The target was small ribosomal subunit protein bS6 from Chloroflexota.

Target sequence: MSKNRIYELTVLIHPQLEEDARKQLVEQITKMVSVGEGADEQIAVTHWGSRSMAYEIKNSREAYYVYFEGPMDGSKIREVERQFTYNDDILRYLFVRKED

Starting nanobody, numbered sequentially along the chain: QVQLVESGGGLVQAGGSLRLSCAASGLIFSINAIGWFRQAPGKEREFVAAIVLGGTLSYADSVKGRFTISRDNSKNTQYLQMNSLKPEDTAVYYCAAITSTRVSLRGDYDYWGQGTQVTVSS

A model of the two together, with the target as the first chain:
């Protein structure tokens, strides 16, 4: 557990992304944040579904919210954030490192 | 830039309740989390509670079951409901905001309010 801490990741996905493409994106995110072989099963994924946002982002006032929780490698998160920035289907995200 | 203003502090008897408010203004679309901290005289500031993007809640062990954090997006205001107050809850309470995309809820707050005093008498 020296570099692998529990993180919470919230991702707001553009609601125009089709359901199958969204499932693929969620699986890709899970693999990007997982710490090693078979570790994606240690990431709990909760779909909150479509919700209104207080602001319009990329021509949408709604987003599909997905929540990930589990062990993640903090050293990889900057690279993952870079990939999120280039993905037009991701409206917003937040990584939270849990203490203890 | 984000500005935060706390209100709702005061004097209350042990066992009583108070509700604190944290009103946010400025670049509020950049806020990813709002937290509450407290500092008693002679002690270090300590984490109390936070609410993050998506509604996830976090509480310090000392307040779990007694304090509840919530948010009213239409008013850009966050609330800390404090029940079953104890003398050891006496402190200046601060709200704080995180605007970064990778954070620890215990220590990465960028903006702070001026604080509101809560005093719990025996």
């Amino acid at each position: 557990m020296s570099k692998n801490r529990i993180y919470e990741l919230t991702v707001l996905i553009h609601p125009q992304l089709e359901e199958d493409a969204r499932k693929q994106l969620v699986e890709q995110i899970t693999k990007m944040v997982s710490v090693g072989e078979g570790a994606d099963e240690q990431i709990a994924v909760t779909h909150w579904g479509s919700r209104s946002m207080a602001y319009e982002i990329k021509n949408s006032r709604e987003a599909y919210y997905v929540y990930f929780e589990g062990p993640m490698d903090g050293s990889k998160i900057r690279e993952v954030e870079r990939q999120f920035t280039y993905n037009d289907d991701i409206l917003r995200y937040l990584f939270v490192r849990k203490e203890d | 830039q984000v500005q935060l203003v706390e209100s709702g502090g005061g004097l209350v008897q042990a066992g009583g309740s108070l509700r604190l408010s944290c009103a946010a203004s400025g670049l509020i679309f950049s806020i990813n989390a709002i937290g509450w901290f407290r500092q008693a005289p002679g002690k270090e500031r300590e984490f109390v509670a936070a609410i993050v993007l998506g509604g996830t809640l976090s509480y310090a062990d000392s307040v779990k079951g007694r304090f509840t954090i919530s948010r009213d997006n239409s008013k850009n205001t966050q609330y800390l409901q404090m029940n079953s107050l104890k003398p050891e809850d006496t402190a200046v309470y601060y709200c704080a905001a995180i605007t970064s995309t990778r954070v620890s809820l215990r220590g990465d707050y960028d903006y702070w309010g001026q604080g509101t005093q809560v005093t719990v008498s025996s």

All structures were computed, and whether a mutation strengthened, weakened or maintained binding was likewise predicted rather than measured.

The first design combined F to D at position 29 with I to W at position 31, both in CDR1, and was predicted to bind more weakly than the starting nanobody, which served as the reference. Binder F29 had rested against target Y55, with backbone hydrogen bonds to Y55 and R92, and the backbone of I31 had also bonded to R92. The variant could not be placed reliably on the target, and neither mutation could be blamed individually.

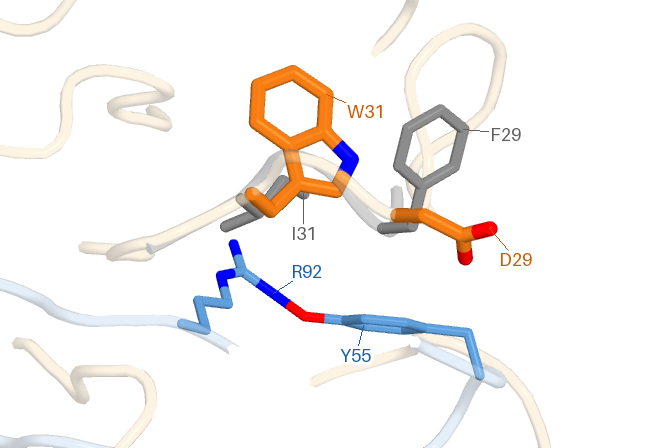
F to D at position 29 and I to W at position 31 near target Y55 and R92, with old side chains in gray, new ones in orange and target residues in blue. Dashes in these pictures mark polar contacts in a single prediction; a bond that most other predictions lack is treated as absent in the text.

Changing T to I at position 101, in CDR3, was predicted to be strongly deleterious. Binder T101 had hydrogen-bonded to target E81 on a helix, lain against Y93 and paired its backbone with the strand residue F95. No dependable complex emerged for isoleucine, which keeps the branched shape but adds bulk and has no hydroxyl to offer the carboxylate.

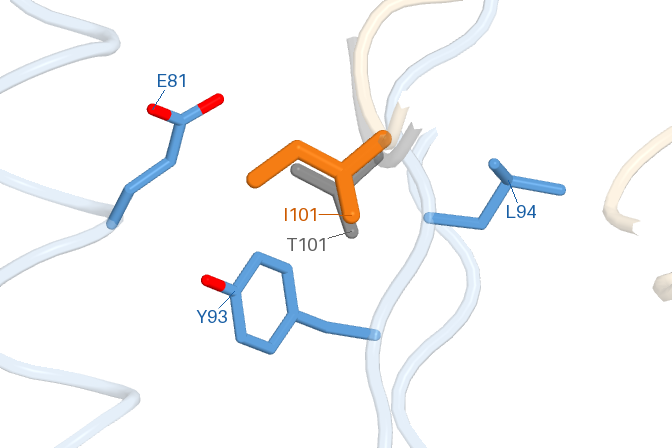
T to I at position 101, with target E81, Y93 and L94.

With T to A at position 101, the modelled interface deteriorated, though less severely. The binding mode was again uncertain. Alanine is unlikely to crowd anything, so the probable cost was losing the hydroxyl that met target E81 and some of the surface that met Y93.

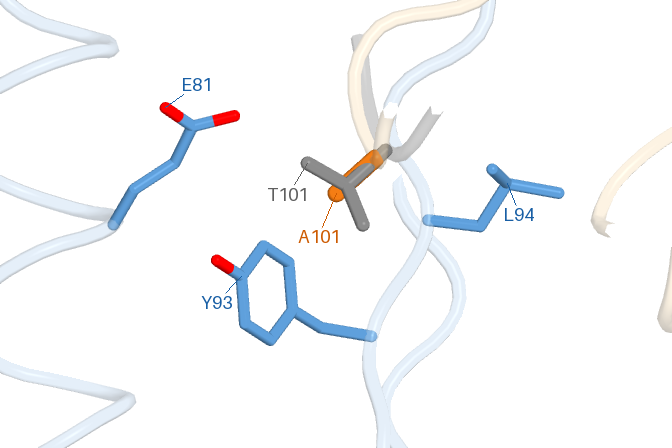
T to A at position 101, beside target E81, Y93 and L94.

A design with I to N at position 31 was predicted to bind much more weakly and gave no trustworthy arrangement of the two chains. Binder I31 had bonded to target R92 through its backbone, which asparagine could also supply, so the contacts did not explain the loss. The hydrophobic side chain may have supported the shape of CDR1.

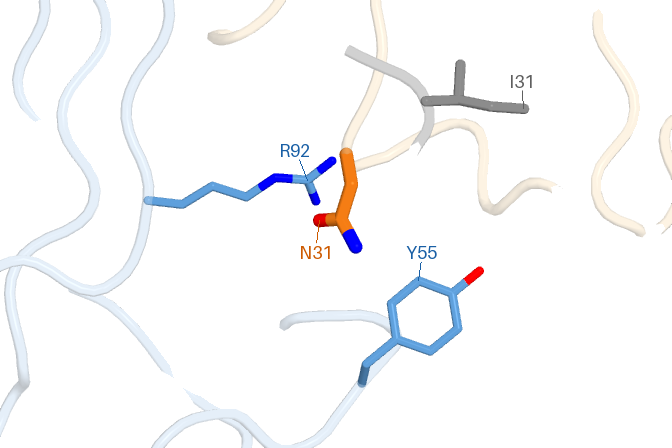
I to N at position 31, with the variant laid onto the earlier design's pose near target Y55 and R92.

In CDR2, G to D at position 54 was expected to hurt badly. The glycine had only grazed target T10, W48, R51 and Y65, and the aspartate variant had no well-defined placement. A carboxylate may have been hard to accommodate against this partly aromatic surface despite the nearby arginine, or the loop may have needed the backbone freedom of glycine.

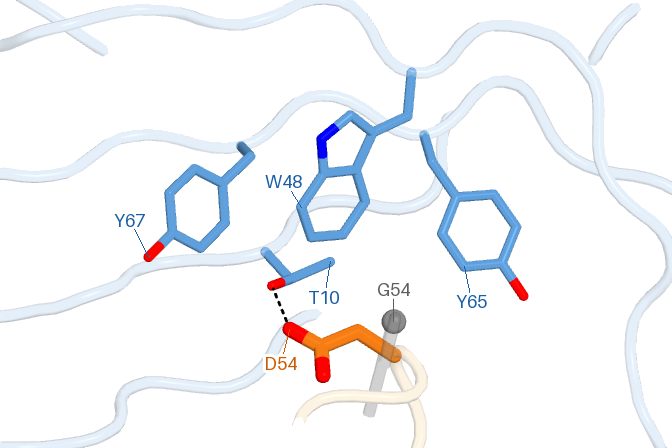
G to D at position 54, with target T10, W48, Y65 and Y67.

Pairing S to W at position 30 with T to R at position 101 made the modelled interface deteriorate sharply. Binder S30 had just brushed target R92, whereas T101 had engaged E81, Y93 and F95. Arginine could in principle pair with E81, but no convincing complex formed in the model. Either large side chain might have been responsible.

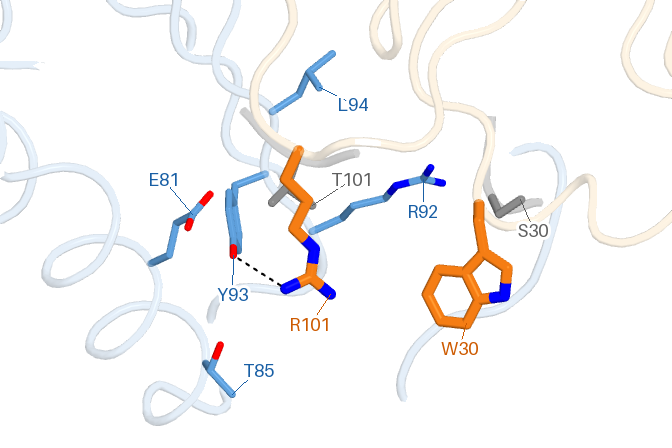
S to W at position 30 and T to R at position 101, with target E81, T85, R92, Y93 and L94.

The mutation V to E at position 103 was predicted to be highly deleterious. Binder V103 had nestled against target L94 and V96 while making backbone-to-backbone hydrogen bonds with F95 and R97, much as an added β-strand would. Glutamate left the docking unresolved, plausibly because it brought a charge to a hydrophobic patch and favors strand geometry less than valine does.

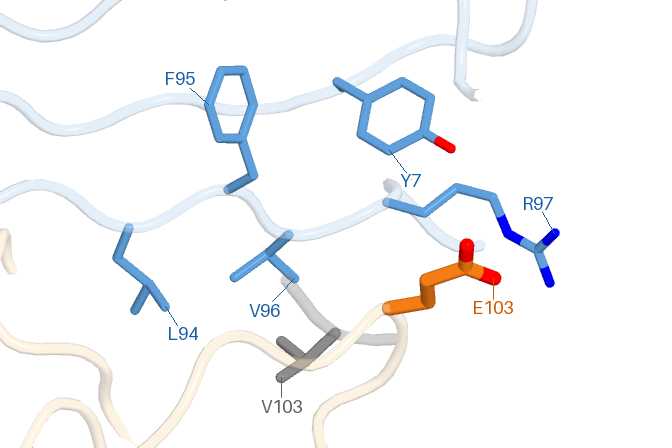
V to E at position 103, with target Y7, L94, F95, V96 and R97.

Substituting I to E at position 31 was also expected to hurt a great deal. Binder residue 31 had bonded to target R92, which might seem to invite an acid, but that bond came from the backbone, and the variant found no reliable position. Two polar replacements had now fared poorly, consistent with a structural role for the isoleucine.

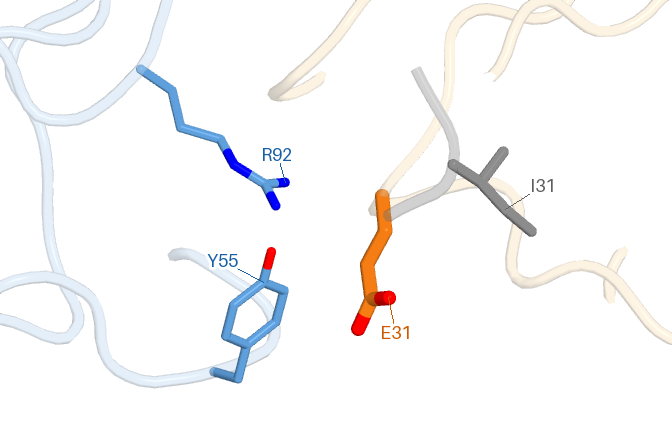
I to E at position 31, near target Y55 and R92.

With V to W at position 103, the nanobody was predicted to bind far more weakly, and its orientation on the target became uncertain. Hydrophobicity alone was evidently insufficient. An indole probably could not occupy the valine's place against target L94 and V96 while letting the backbone reach F95 and R97.

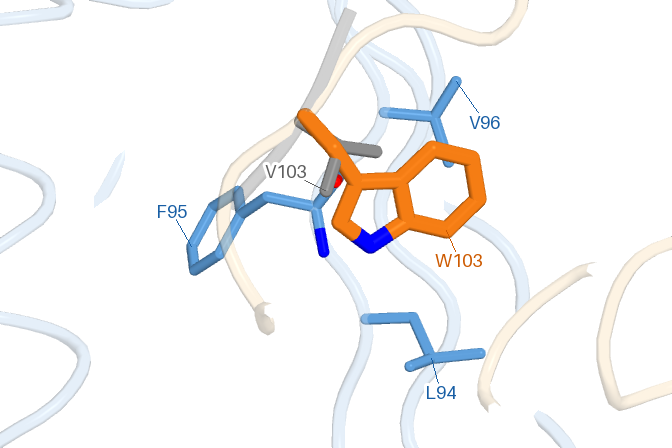
V to W at position 103, beside target L94, F95 and V96.

The CDR2 mutation T to S at position 56 was predicted to be deleterious. The threonine had made only glancing contact with target E8 and Y67, and serine gained a hydrogen bond to E8. Elsewhere, however, binder R106 lost its contact with target E99. An extra hydrogen bond, which must compete with water, did not guarantee a better design.

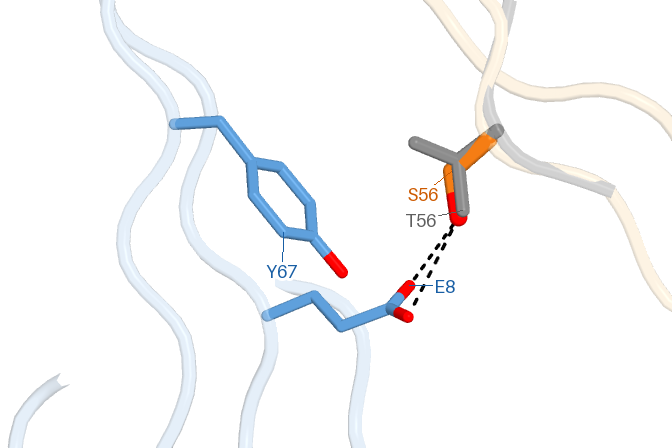
T to S at position 56, with target E8 and Y67.

When F to S at position 29 was combined with G to V at position 55, the modelled interface improved, and this design became the reference. Binder S29 still lay against target Y55 and kept the backbone bond to R92, although the one to Y55 was lost. Binder G55 had made no consistent contact, whereas valine settled against target W48 and Y65, and nearby binder L53 gained contact with target T10. Covering those aromatic rings was a plausible source of the gain, but the two mutations were not tested separately.

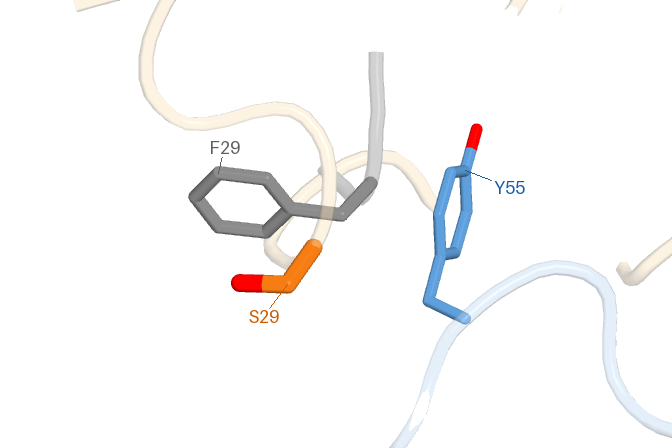
F to S at position 29, beside target Y55.

Against this new reference, T to S at position 101 was expected to hurt. Serine retained the hydrogen bond to target E81, the contact with Y93 and the backbone pairing with F95, so the contacts offered no explanation. The methyl branch of threonine may have steadied the extended backbone. Together with the earlier substitutions, this suggested that both its shape and its hydroxyl mattered.

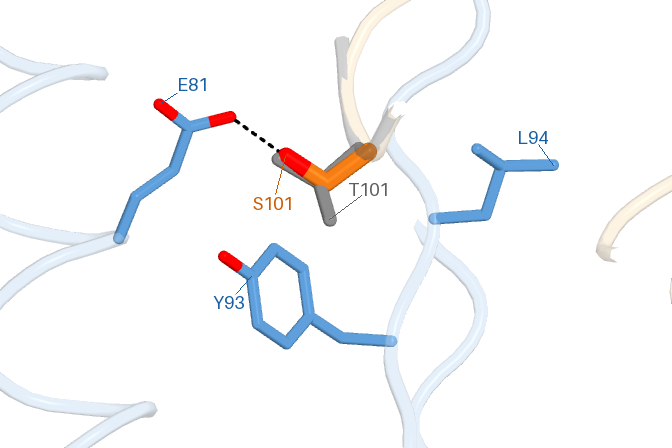
T to S at position 101, with target E81, Y93 and L94.

Introducing A to V at position 33, in CDR1, was predicted to be beneficial, and the mutation was carried into the reference. Alanine had had no persistent contact with the target, while valine just reached target L94. Binder R71, in the framework, also gained a hydrogen bond to target Y55. With so light a direct contact, the benefit may have come partly from a subtle reseating of the neighboring loops.

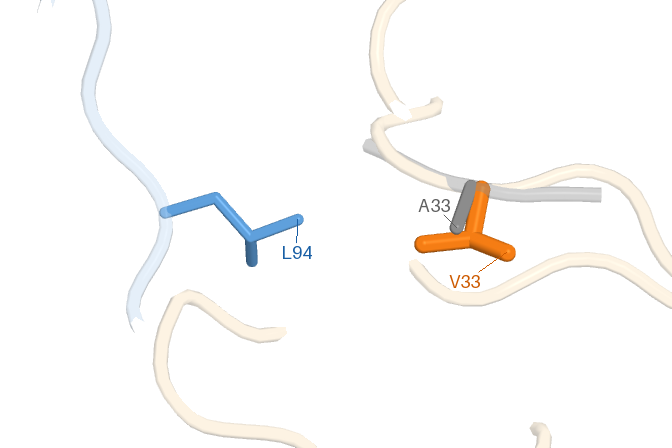
A to V at position 33, near target L94.

A design carrying R to V at position 102 was predicted to bind more tightly and took over as the reference. Binder R102 had lain against target I77, E81 and F95 and formed a salt bridge with E81, but it also sat close to the positive charge of target R78. Valine kept all three packing contacts while shedding both charge interactions. A compact, strand-favoring side chain without the repulsion was apparently worth more than the salt bridge.

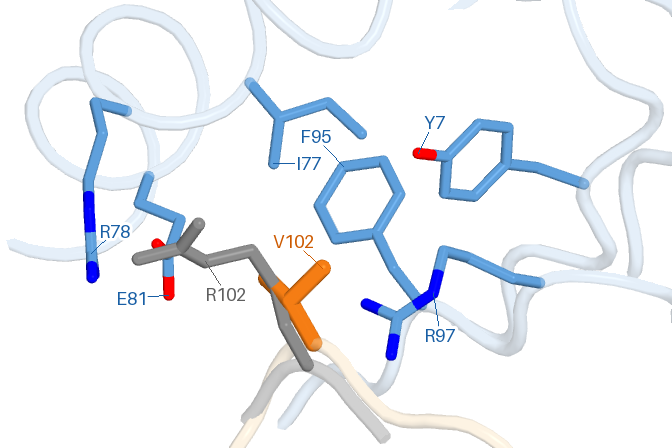
R to V at position 102, with target Y7, I77, R78, E81, F95 and R97.

The mutation S to K at position 58 was predicted to be neutral and was not kept. Serine had made no lasting contact, and lysine reached target E8 to form a salt bridge, but binder I31 lost its backbone bond to target R92. The two effects may have cancelled, or the new ion pair may have been worth little in water.

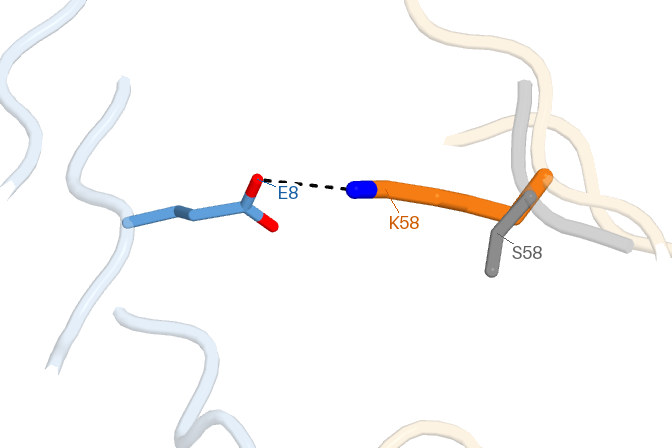
S to K at position 58, with target E8.

Combining S to K at position 58 with T to V at position 99 left predicted binding essentially unchanged, so the reference stood. The lysine again paired with target E8, while binder residue 99, in CDR3, had no regular target contact as either threonine or valine. This time it was binder N32 that lost its hydrogen bond to target R92.

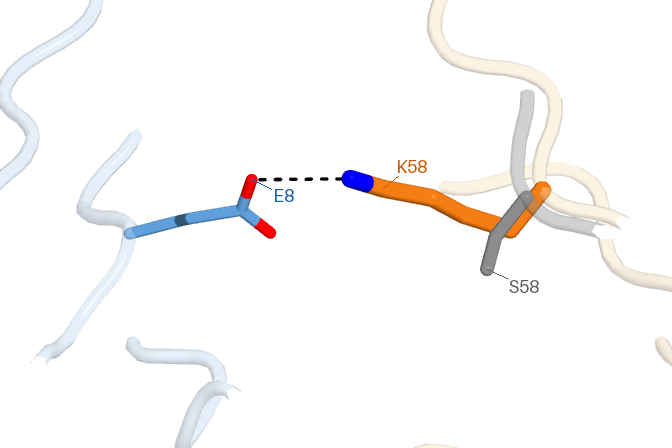
S to K at position 58, near target E8.

On changing V to L at position 103, the modelled interface deteriorated markedly. Leucine kept the backbone pairing with target R97 but lost that with F95, along with the contacts to L94 and V96. Binder T101 also came away from target Y93, and binder V102 from F95, while a new contact appeared between binder N73 and target A54. One extra carbon and a shifted branch point seemed enough to pry CDR3 off the strand.

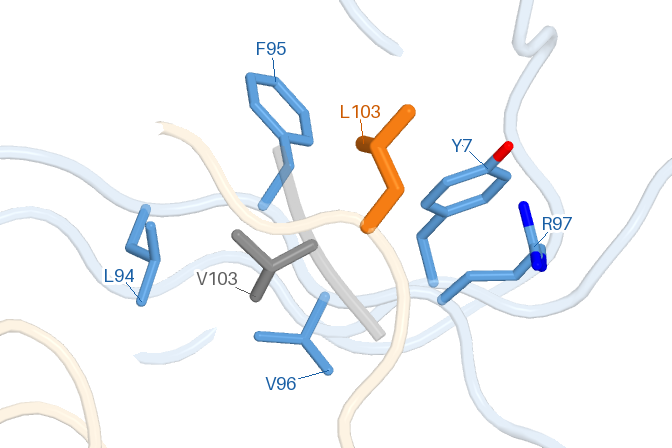
V to L at position 103, with target Y7, L94, F95, V96 and R97.

Together, N to E at position 32 and L to V at position 105 were predicted to weaken binding greatly. Binder N32 had hydrogen-bonded to target R92 and touched L94, and binder L105 had covered target V96. The variant could not be docked with any certainty. Glutamate may have been too long or too charged beside L94, or valine too short to reach V96, and the paired mutations left this open.

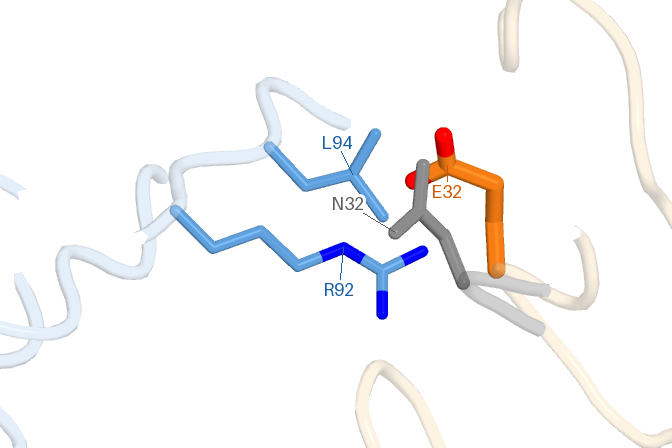
N to E at position 32, with target R92 and L94.

The best design overall carried F to S at position 29, A to V at position 33, G to V at position 55 and R to V at position 102. It was predicted to bind far more tightly than the starting nanobody, with a confidently modelled interface.

Its sequence: QVQLVESGGGLVQAGGSLRLSCAASGLISSINVIGWFRQAPGKEREFVAAIVLGVTLSYADSVKGRFTISRDNSKNTQYLQMNSLKPEDTAVYYCAAITSTVVSLRGDYDYWGQGTQVTVSS

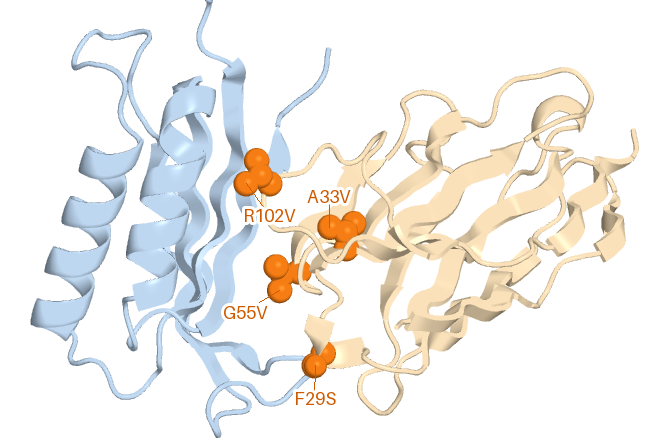
The whole final complex, with the target in pale blue, the binder in pale orange and the side chains that differ from the start as orange spheres.

Above all, the predictions favored a binder that paired CDR3 with the target strand at F95 and R97, using compact, β-branched side chains. That meant threonine at binder position 101 to bond with target E81, valine at 102 against target I77, E81 and F95, and valine at 103 against target L94 and V96. Beyond these, binder L105 covered target V96, binder S104 bonded to target E99, and binder D108 formed a salt bridge with target R97.

In CDR1, the favored design held target Y55 with binder I28 and S29, and target R92 with binder N32 and the backbones of residues 29 and 31. Valine was preferred to alanine at binder position 33. In CDR2, hydrophobic side chains appeared to suit the target, with binder L53 against target T10, R92 and L94, and binder V55 against target W48 and Y65.

The predictions argued against larger or charged residues at binder position 103, any of the tested replacements for T101, polar residues at 31, aspartate at 54 and arginine at 102. New polar contacts to target E8 brought no predicted gain, whereas every design that improved had added a valine while preserving the backbone pairing of CDR3.